# Fitting an antibody to an acidic site on a DUF1292 protein

This site on a DUF1292 domain-containing protein from a Halanaerobiaceae bacterium posed a mixed chemical problem: hydrophobic strands lay beside a loop and helix crowded with carboxylates. A binder had to cover greasy surface while accommodating charges that are costly to remove from water.

Target sequence: MANEGTFWIDEEEGLLIIRDMDGVEDQFVIEDELFIDDNRYLILIPEESIDDAEAEAFVLKIINDQDEEVLTVIDDEEEFQMVKENYESLP

Starting antibody Fv: VH: QVQLQQPGAEVVKPGASVRLSCKASGYNVPLSFMNWVKQRPGQGLEWIGNIFPLLNLINHNEKFKSKATLTADTSSSTAYMQLSSLTSDDSAVYYCARQFGYYDRLDYWGQGTTLTVSS VL: DVQMTQSPASLSVSVGETVTITCRASENFFFNFAWYQQKQGKSPQLLVYANDVREAGVPSRFSGSGSGTQYSLKINSLQSEDFGSYYCQHSYNNRLTFGSGTKLEIK

Computed backbone of the complex, before any changes:
């Protein structure tokens, strides 16, 4: 098992919060959400970089794995290009 | 400026374990895969595996799955690779390299740690 | 598993000549190829990624090309500083594989 933390979305603040096994939290501003087929994609900027005009967004996806939501990365070129066409700041 | 700092050399005995380190700076370390690459003397490059620190996502070359254990400490921006049950075949230079973007390119490399497994 | 065949294994050429190094993968799943140069005693350095995109600072005499299962690195008008070893690398699903390498020796 590679993912041993938890995450949740604070919809009122527009944040993704990731908590590791030691209870340390990282926060990311959700710039956008995409729902494509059964996958949910979050376009993210680290909260500490929100005022940096040169900050680059990155994408994580949420998938369902046996009734549990799991954060992961896009690992397919076609999938990435589909997401990138909807968000110009992705590298 | 992106930098990956590795110790220059390690000497260990057969049958032991060693933990190699790669201290990263100059970029958002948890948001990029860190890769490990083996090069035996006079030989080519061999990918060992990578880790995405934010999510603790780990991929291995199957050849190394039981040999190498990958971890990262985001608070110190350091990636680690532990090599177990060392033999002379493990004597090599081990590089860490940052993976940037979707295209899985290794744009910055450490200088490598030369591991010598010797009686 | 994806197998990589890189050719030639070694090559001896003169300054000013044009060199082509080829990698072939055993399977085609929209691979992303990169090319690396490694000089004696140094870490590898990225030359080309995404099949044909030159990394910043890499001279224009280096170019990548290819599609499907066959990819090439071309070096036009070889310079004395280009000797060393060259490796292709493919990636698929965040897993990487290197080619066997090409040693380029300057006459």
């Amino acid at each position: 098992m590679a993912n041993e933390g938890t995450f949740w979305i604070d919809e009122e603040e527009g944040l993704l919060i990731i908590r590791d096994m030691d209870g340390v939290e990282d926060q990311f501003v959700i710039e956008d959400e995409l729902f494509i087929d059964d996958n949910r994609y979050l376009i993210l900027i680290p909260e500490e970089s929100i005022d940096d005009a040169e900050a680059e967004a990155f994408v994580l996806k949420i998938i369902n794995d046996q009734d549990e939501e799991v954060l992961t990365v896009i690992d397919d070129e076609e999938e990435f290009q589909m997401v990138k066409e909807n968000y110009e700041s992705l590298p | 400026q992106v930098q990956l700092q590795q110790p220059g050399a390690e000497v260990v005995k057969p049958g032991a374990s060693v933990r190699l380190s790669c201290k990263a700076s100059g970029y958002n370390v948890p948001l990029s895969f860190m890769n490990w690459v083996k090069q035996r003397p006079g030989q080519g490059l061999e990918w060992i595996g990578n880790i995405f620190p934010l999510l603790n996502l780990i991929n291995h070359n199957e050849k190394f799955k039981s040999k190498a254990t990958l971890t990262a400490d985001t608070s110190s921006s350091t990636a680690y690779m532990q090599l177990s049950s060392l033999t002379s075949d493990d004597s090599a230079v081990y590089y860490c390299a940052r993976q940037f973007g979707y295209y899985d390119r290794l744009d910055y490399w450490g200088q490598g740690t030369t591991l010598t497994v010797s009686s | 598993d994806v197998q990589m065949t890189q050719s030639p294994a070694s090559l001896s050429v003169s300054v000013g000549e044009t060199v082509t190094i080829t990698c072939r993968a055993s399977e085609n799943f929209f691979f992303n190829f990169a090319w690396y140069q490694q000089k004696q005693g140094k870490s590898p350095q990225l030359l080309v990624y995404a099949n044909d995109v030159r990394e910043a600072g890499v001279p224009s005499r280096f170019s990548g090309s290819g599609s499907g299962t066959q990819y090439s690195l071309k070096i036009n008008s070889l310079q004395s500083e280009d000797f060393g070893s060259y490796y292709c690398q493919h990636s698929y699903n965040n897993r990487l594989t290197f080619g066997s390498g090409t040693k380029l020796e300057i006459k």

All structures and effects on binding described here came from a structure prediction model, not from experiments. Numbering is sequential along each chain rather than by an antibody scheme.

## 1. Heavy-chain Y102R and Y103V

In CDR-H3, Y102 lay against target D76, E77 and F80 and hydrogen-bonded to the E77 backbone, while Y103 hydrogen-bonded to target Q81. Following these replacements, predicted binding was reduced.

R102 formed a salt bridge with target E77, V103 found no steady partner, and light-chain N93 left target D75. The charge pair apparently did not repay the lost packing.

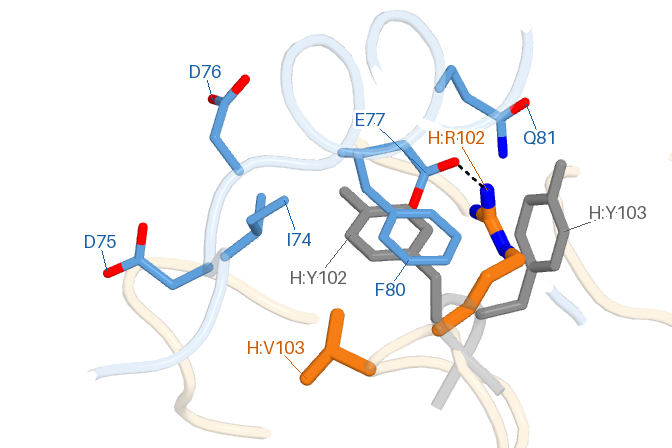
Heavy-chain Y102R and Y103V near target E77, F80 and Q81, with old side chains gray, new ones orange and target residues blue. Here and below, any dashes link polar atoms that lie close in one sampled model; the text follows the consensus of the predictions, so the two can differ.

## 2. Heavy-chain F100W and light-chain N93P

Heavy-chain F100 grazed target E56, and light-chain N93 rested on target D75. Of the working design and this candidate, the better predicted binder was the working design.

W100 met E56 more fully and P93 still touched D75, so the contacts did not explain the loss.

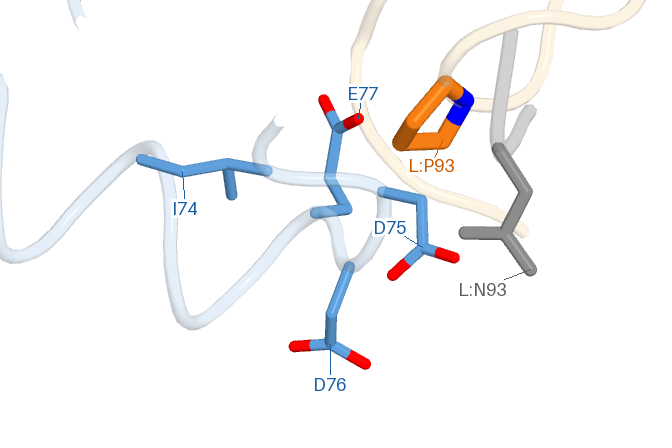
Light-chain N93P near target I74 through E77, with the old binder overlaid on the new pose.

## 3. Heavy-chain N56F and light-chain N93Y

Heavy-chain N56 brushed target A2 and E4, while light-chain N93 sat against target D75. This candidate brought a loss of predicted affinity.

F56 made no lasting contact. Y93 spread across target D75, D76 and E77, while heavy-chain Y102 lost E77 and gained target V59, and heavy-chain Y103 reached target P91. The new tyrosine may have displaced CDR-H3 from the acidic stretch.

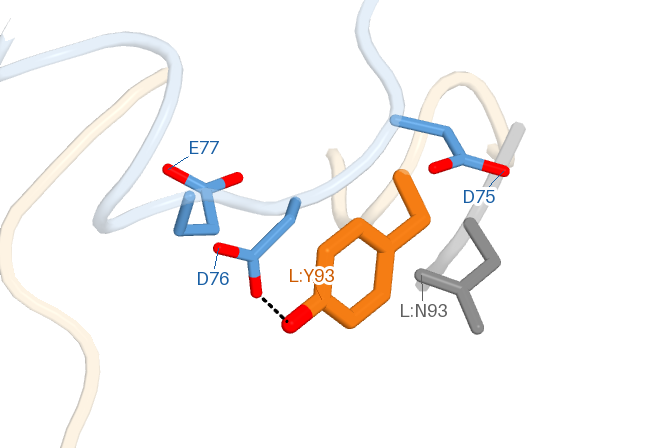
Light-chain N93Y beside target D75, D76 and E77.

## 4. Heavy-chain L55H and light-chain N93R

Heavy-chain L55, in CDR-H2, leaned on target strand residues L71 and T72, and light-chain N93 on target D75. With these replacements, computed affinity fell sharply.

The antibody could not be placed reliably, leaving no contacts to interpret. A polar histidine plausibly suited the hydrophobic strand poorly, although the arginine may have contributed.

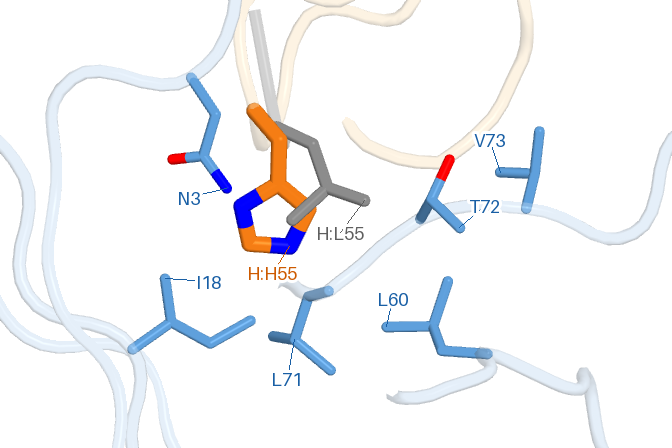
Heavy-chain L55H overlaid on the earlier design's pose, near target L60, L71 and T72.

## 5. Heavy-chain N56E and light-chain N32R

Both asparagines were marginal contacts, heavy-chain N56 with target A2 and E4, and light-chain N32 with target E77. After the replacements, the target was expected to be bound less well than by the working design.

E56 of the heavy chain only skimmed A2, while R32 formed a salt bridge with E77. Heavy-chain F52 and Y102 gained contacts with target L60 and K84 respectively, though Y102 lost its hydrogen bond. Desolvating the new charges may have cost more than the bridge returned.

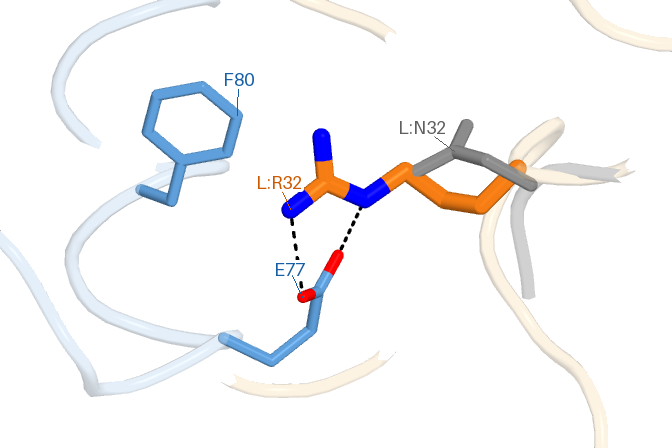
Light-chain N32R near target E77 and F80, with the old binder overlaid on the new pose.

## 6. Heavy-chain Y103E and D104T

Heavy-chain Y103 hydrogen-bonded to target Q81, and its neighbor D104 had no steady partner. Following these replacements, predicted binding was enhanced, and the candidate became the working design.

The contacts did not explain why. E103 sat near the like charge of target E77, T104 remained unengaged, and heavy-chain Y102 lost its hydrogen bond, although light-chain N94 gained contact with target D75. Evidently neither tyrosine's hydrogen bond was indispensable.

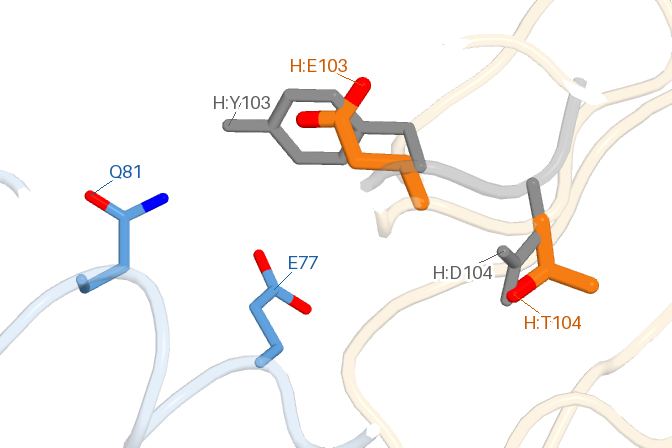
Heavy-chain Y103E and D104T with target E77 and Q81.

## 7. Heavy-chain L54H and light-chain F31R

Heavy-chain L54 nestled against target I18, D26 and F28, while light-chain F31 just reached target E77. Between this candidate and the working design, the prediction favored the working design.

The antibody adopted a different pose. H54 lay against target T6, R19 and D20 and hydrogen-bonded to the R19 backbone, while R31 brushed target E54 and E56. The leucine had probably helped anchor the original orientation.

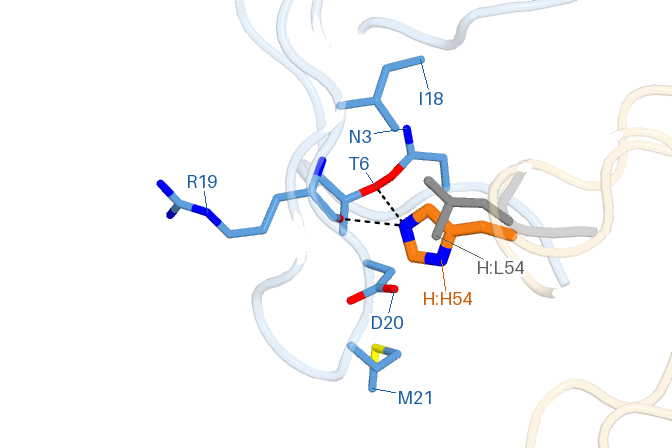
Heavy-chain L54H near target T6, R19 and D20, with the old binder overlaid on the new pose.

## 8. Heavy-chain L55M and light-chain F31L

Heavy-chain L55 now sat among target I18, L60, L71 and T72, and light-chain F31 grazed target E77. The result was a large loss of predicted affinity.

M55 kept L71 and T72 but lost I18 and L60, and light-chain L31 had no stable contact. Small gains in CDR-H3 packing did not compensate. Methionine is hydrophobic too, so leucine's branched shape may have mattered, as may the missing light-chain ring.

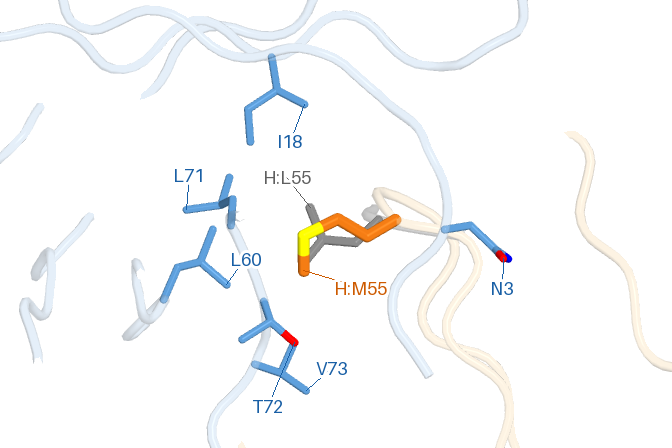
Heavy-chain L55M among target I18, L60, L71 and T72.

## 9. Heavy-chain L55R and N56S

Heavy-chain L55 occupied that same patch around target L60 and L71, while heavy-chain N56 had no steady contact. With these replacements, modelled affinity fell steeply.

No trustworthy pose emerged. Since the asparagine had been unengaged, the likelier cause was placing a charged arginine among nonpolar side chains.

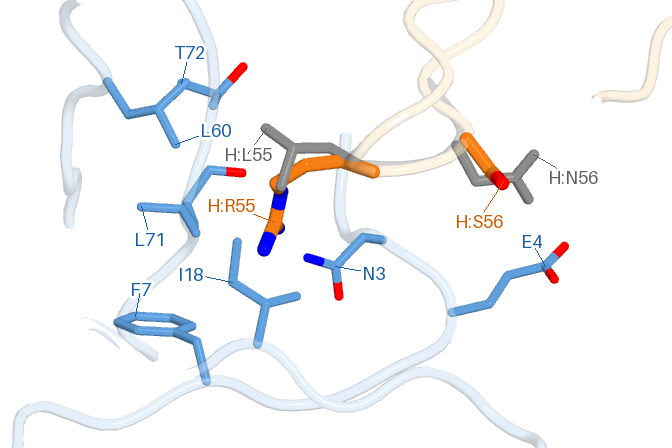
Heavy-chain L55R and N56S overlaid on the earlier design's pose, near target I18, L60 and L71.

## 10. Heavy-chain L31W and light-chain F31Y

Heavy-chain L31, in CDR-H1, rested on target F58, and light-chain F31 lightly touched target E77. After the replacements, the target was predicted to be bound less well than by the working design.

W31 covered target F28, L44, F58 and L60, and Y31 met target Q81, but heavy-chain L54 lost target D26. Despite its wider reach, the bulky indole may have disturbed the fit nearby.

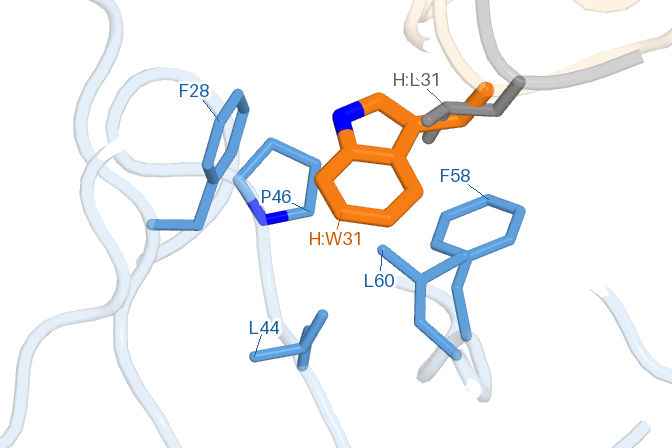
Heavy-chain L31W with target F28, L44, F58 and L60.

## 11. Heavy-chain F33Y and light-chain N94K

Heavy-chain F33 pressed against target V73, and light-chain N94 against target D75. Following these replacements, predicted binding was greatly reduced.

Both new residues kept the same partners, so the contacts offered no explanation. Possibly the added hydroxyl or amine shed water without compensation, as K94 made no salt bridge with D75.

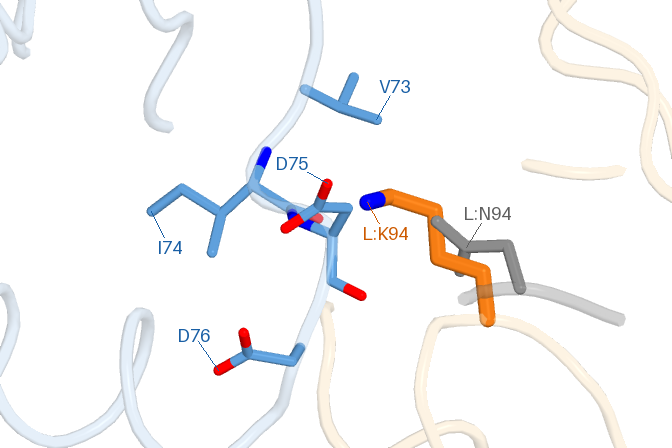
Light-chain N94K beside target V73 through D76.

## 12. Heavy-chain Y102Q and light-chain Y92L

Heavy-chain Y102 by now touched only target F80, and light-chain Y92 had no consistent contact. Of the two designs, the better predicted binder was the candidate, which became the working design.

Q102 retained F80, lay against target V59 and hydrogen-bonded to its backbone. L92 stayed unengaged, while light-chain N94 gained a hydrogen bond to target D75. Glutamine's slim, neutral amide probably suited the strand backbone, though an indirect effect of L92 remained possible.

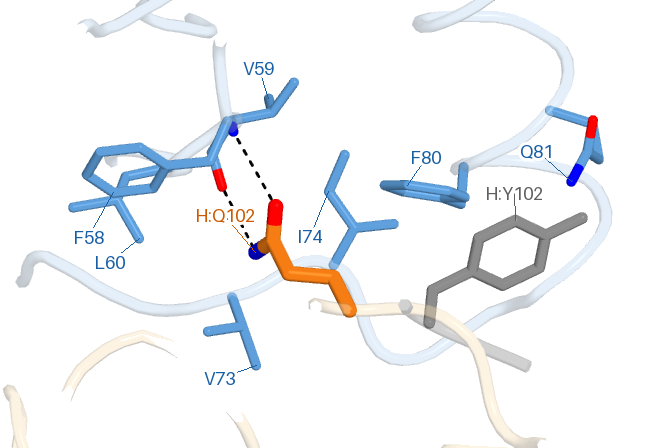
Heavy-chain Y102Q near target V59 and F80.

## 13. Heavy-chain L55V and light-chain S91K

Heavy-chain L55 contacted target L60, L71 and T72, and light-chain S91 hydrogen-bonded to target E77. This pair gave a loss of predicted affinity.

V55 reached only L71, and K91 formed a salt bridge with E77. Some heavy-chain packing appeared elsewhere, but heavy-chain L57 lost T72 and light-chain N94 lost its hydrogen bond to target D75. Valine was probably too short, and lysine may have unsettled CDR-L3.

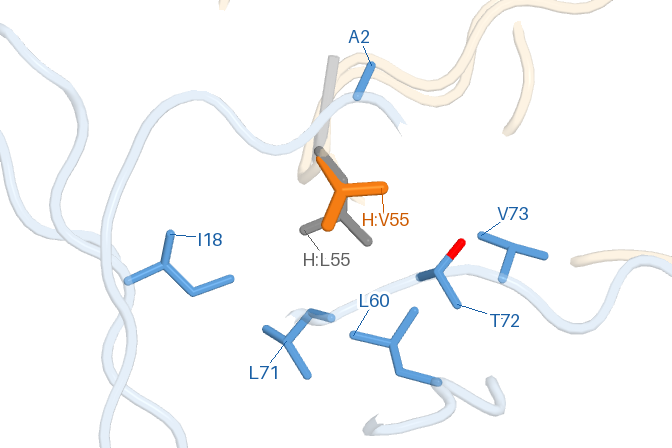
Heavy-chain L55V with target L60, L71 and T72.

## 14. Heavy-chain L31I and L57I

Heavy-chain L31 lay on target F58, and heavy-chain L57 on target T72 and V73. With both changed to isoleucine, predicted affinity rose, and this became the working design.

I31 kept F58, I57 added target M1 to its partners, and heavy-chain F52 gained target L60. Moving the branch point seemingly refined the fit without adding bulk, but neither replacement could be credited alone.

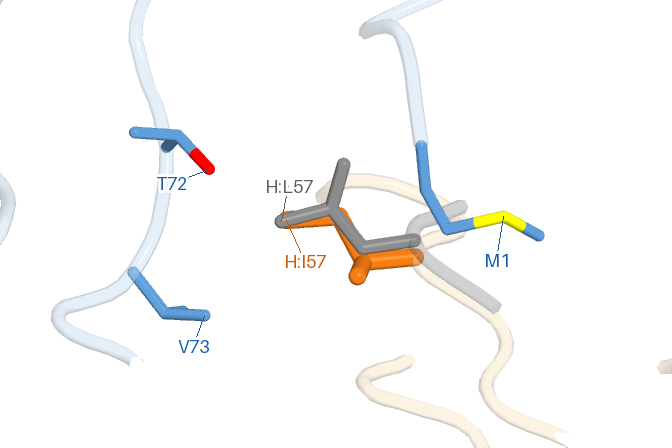
Heavy-chain L57I with target M1, T72 and V73.

## 15. Heavy-chain I31M and light-chain N32K

Heavy-chain I31 touched target F58, and light-chain N32 now rested against target E77. After these replacements, the target was expected to be bound far less well than by the working design.

M31 spread over target F28, F58 and L60, while heavy-chain L54 traded F58 for target D26. K32 met E77 without a salt bridge. Like tryptophan earlier, methionine may have crowded L54, and the unpaired lysine may have added a penalty.

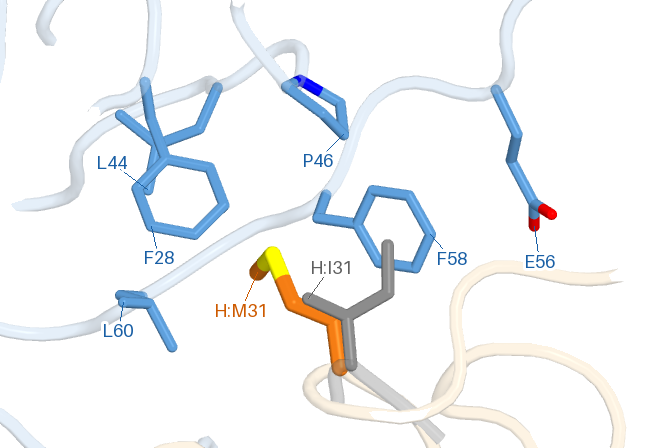
Heavy-chain I31M near target F28, F58 and L60.

## What the target wanted

The best design was candidate 14, predicted to bind far better than the start, with a confidently modelled interface. It carried heavy-chain L31I, L57I, Y102Q, Y103E and D104T, plus light-chain Y92L.

Final sequence: VH: QVQLQQPGAEVVKPGASVRLSCKASGYNVPISFMNWVKQRPGQGLEWIGNIFPLLNIINHNEKFKSKATLTADTSSSTAYMQLSSLTSDDSAVYYCARQFGQETRLDYWGQGTTLTVSS VL: DVQMTQSPASLSVSVGETVTITCRASENFFFNFAWYQQKQGKSPQLLVYANDVREAGVPSRFSGSGSGTQYSLKINSLQSEDFGSYYCQHSLNNRLTFGSGTKLEIK

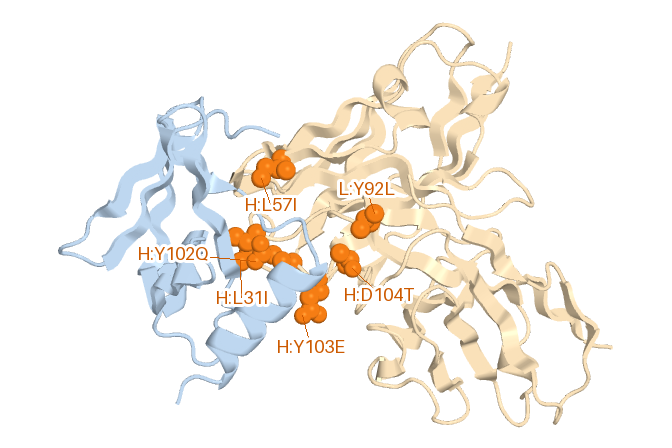
The final complex, with the target pale blue, the binder pale orange and side chains that differ from the start as orange spheres.

The predictions favored a closely fitted hydrophobic surface on the heavy chain. Branched I31, L54, L55 and I57 covered the target's strands around F28, F58, L60 and L71, while heavy-chain F33 and F52 laid aromatic rings on target V73.

Toward the acidic loop and helix, they favored mostly neutral polar groups. Heavy-chain Q102 hydrogen-bonded to the target's V59 backbone, light-chain N32 and S91 engaged target E77, and light-chain N94 hydrogen-bonded to target D75 and the I74 backbone. Light-chain F30 and F31 rested on target E78 and Q81. Heavy-chain E103 ended up against target F80, in a salt bridge with target K84.

Because replacements came in pairs, the cautions were patterns rather than isolated effects. The predictions favored keeping leucine at heavy-chain 54 and especially 55, and avoiding long or bulky residues at heavy-chain 31. They also favored avoiding added positive charge: despite the site's acidity, every candidate that introduced arginine or lysine fared worse, even when it formed a salt bridge with target E77.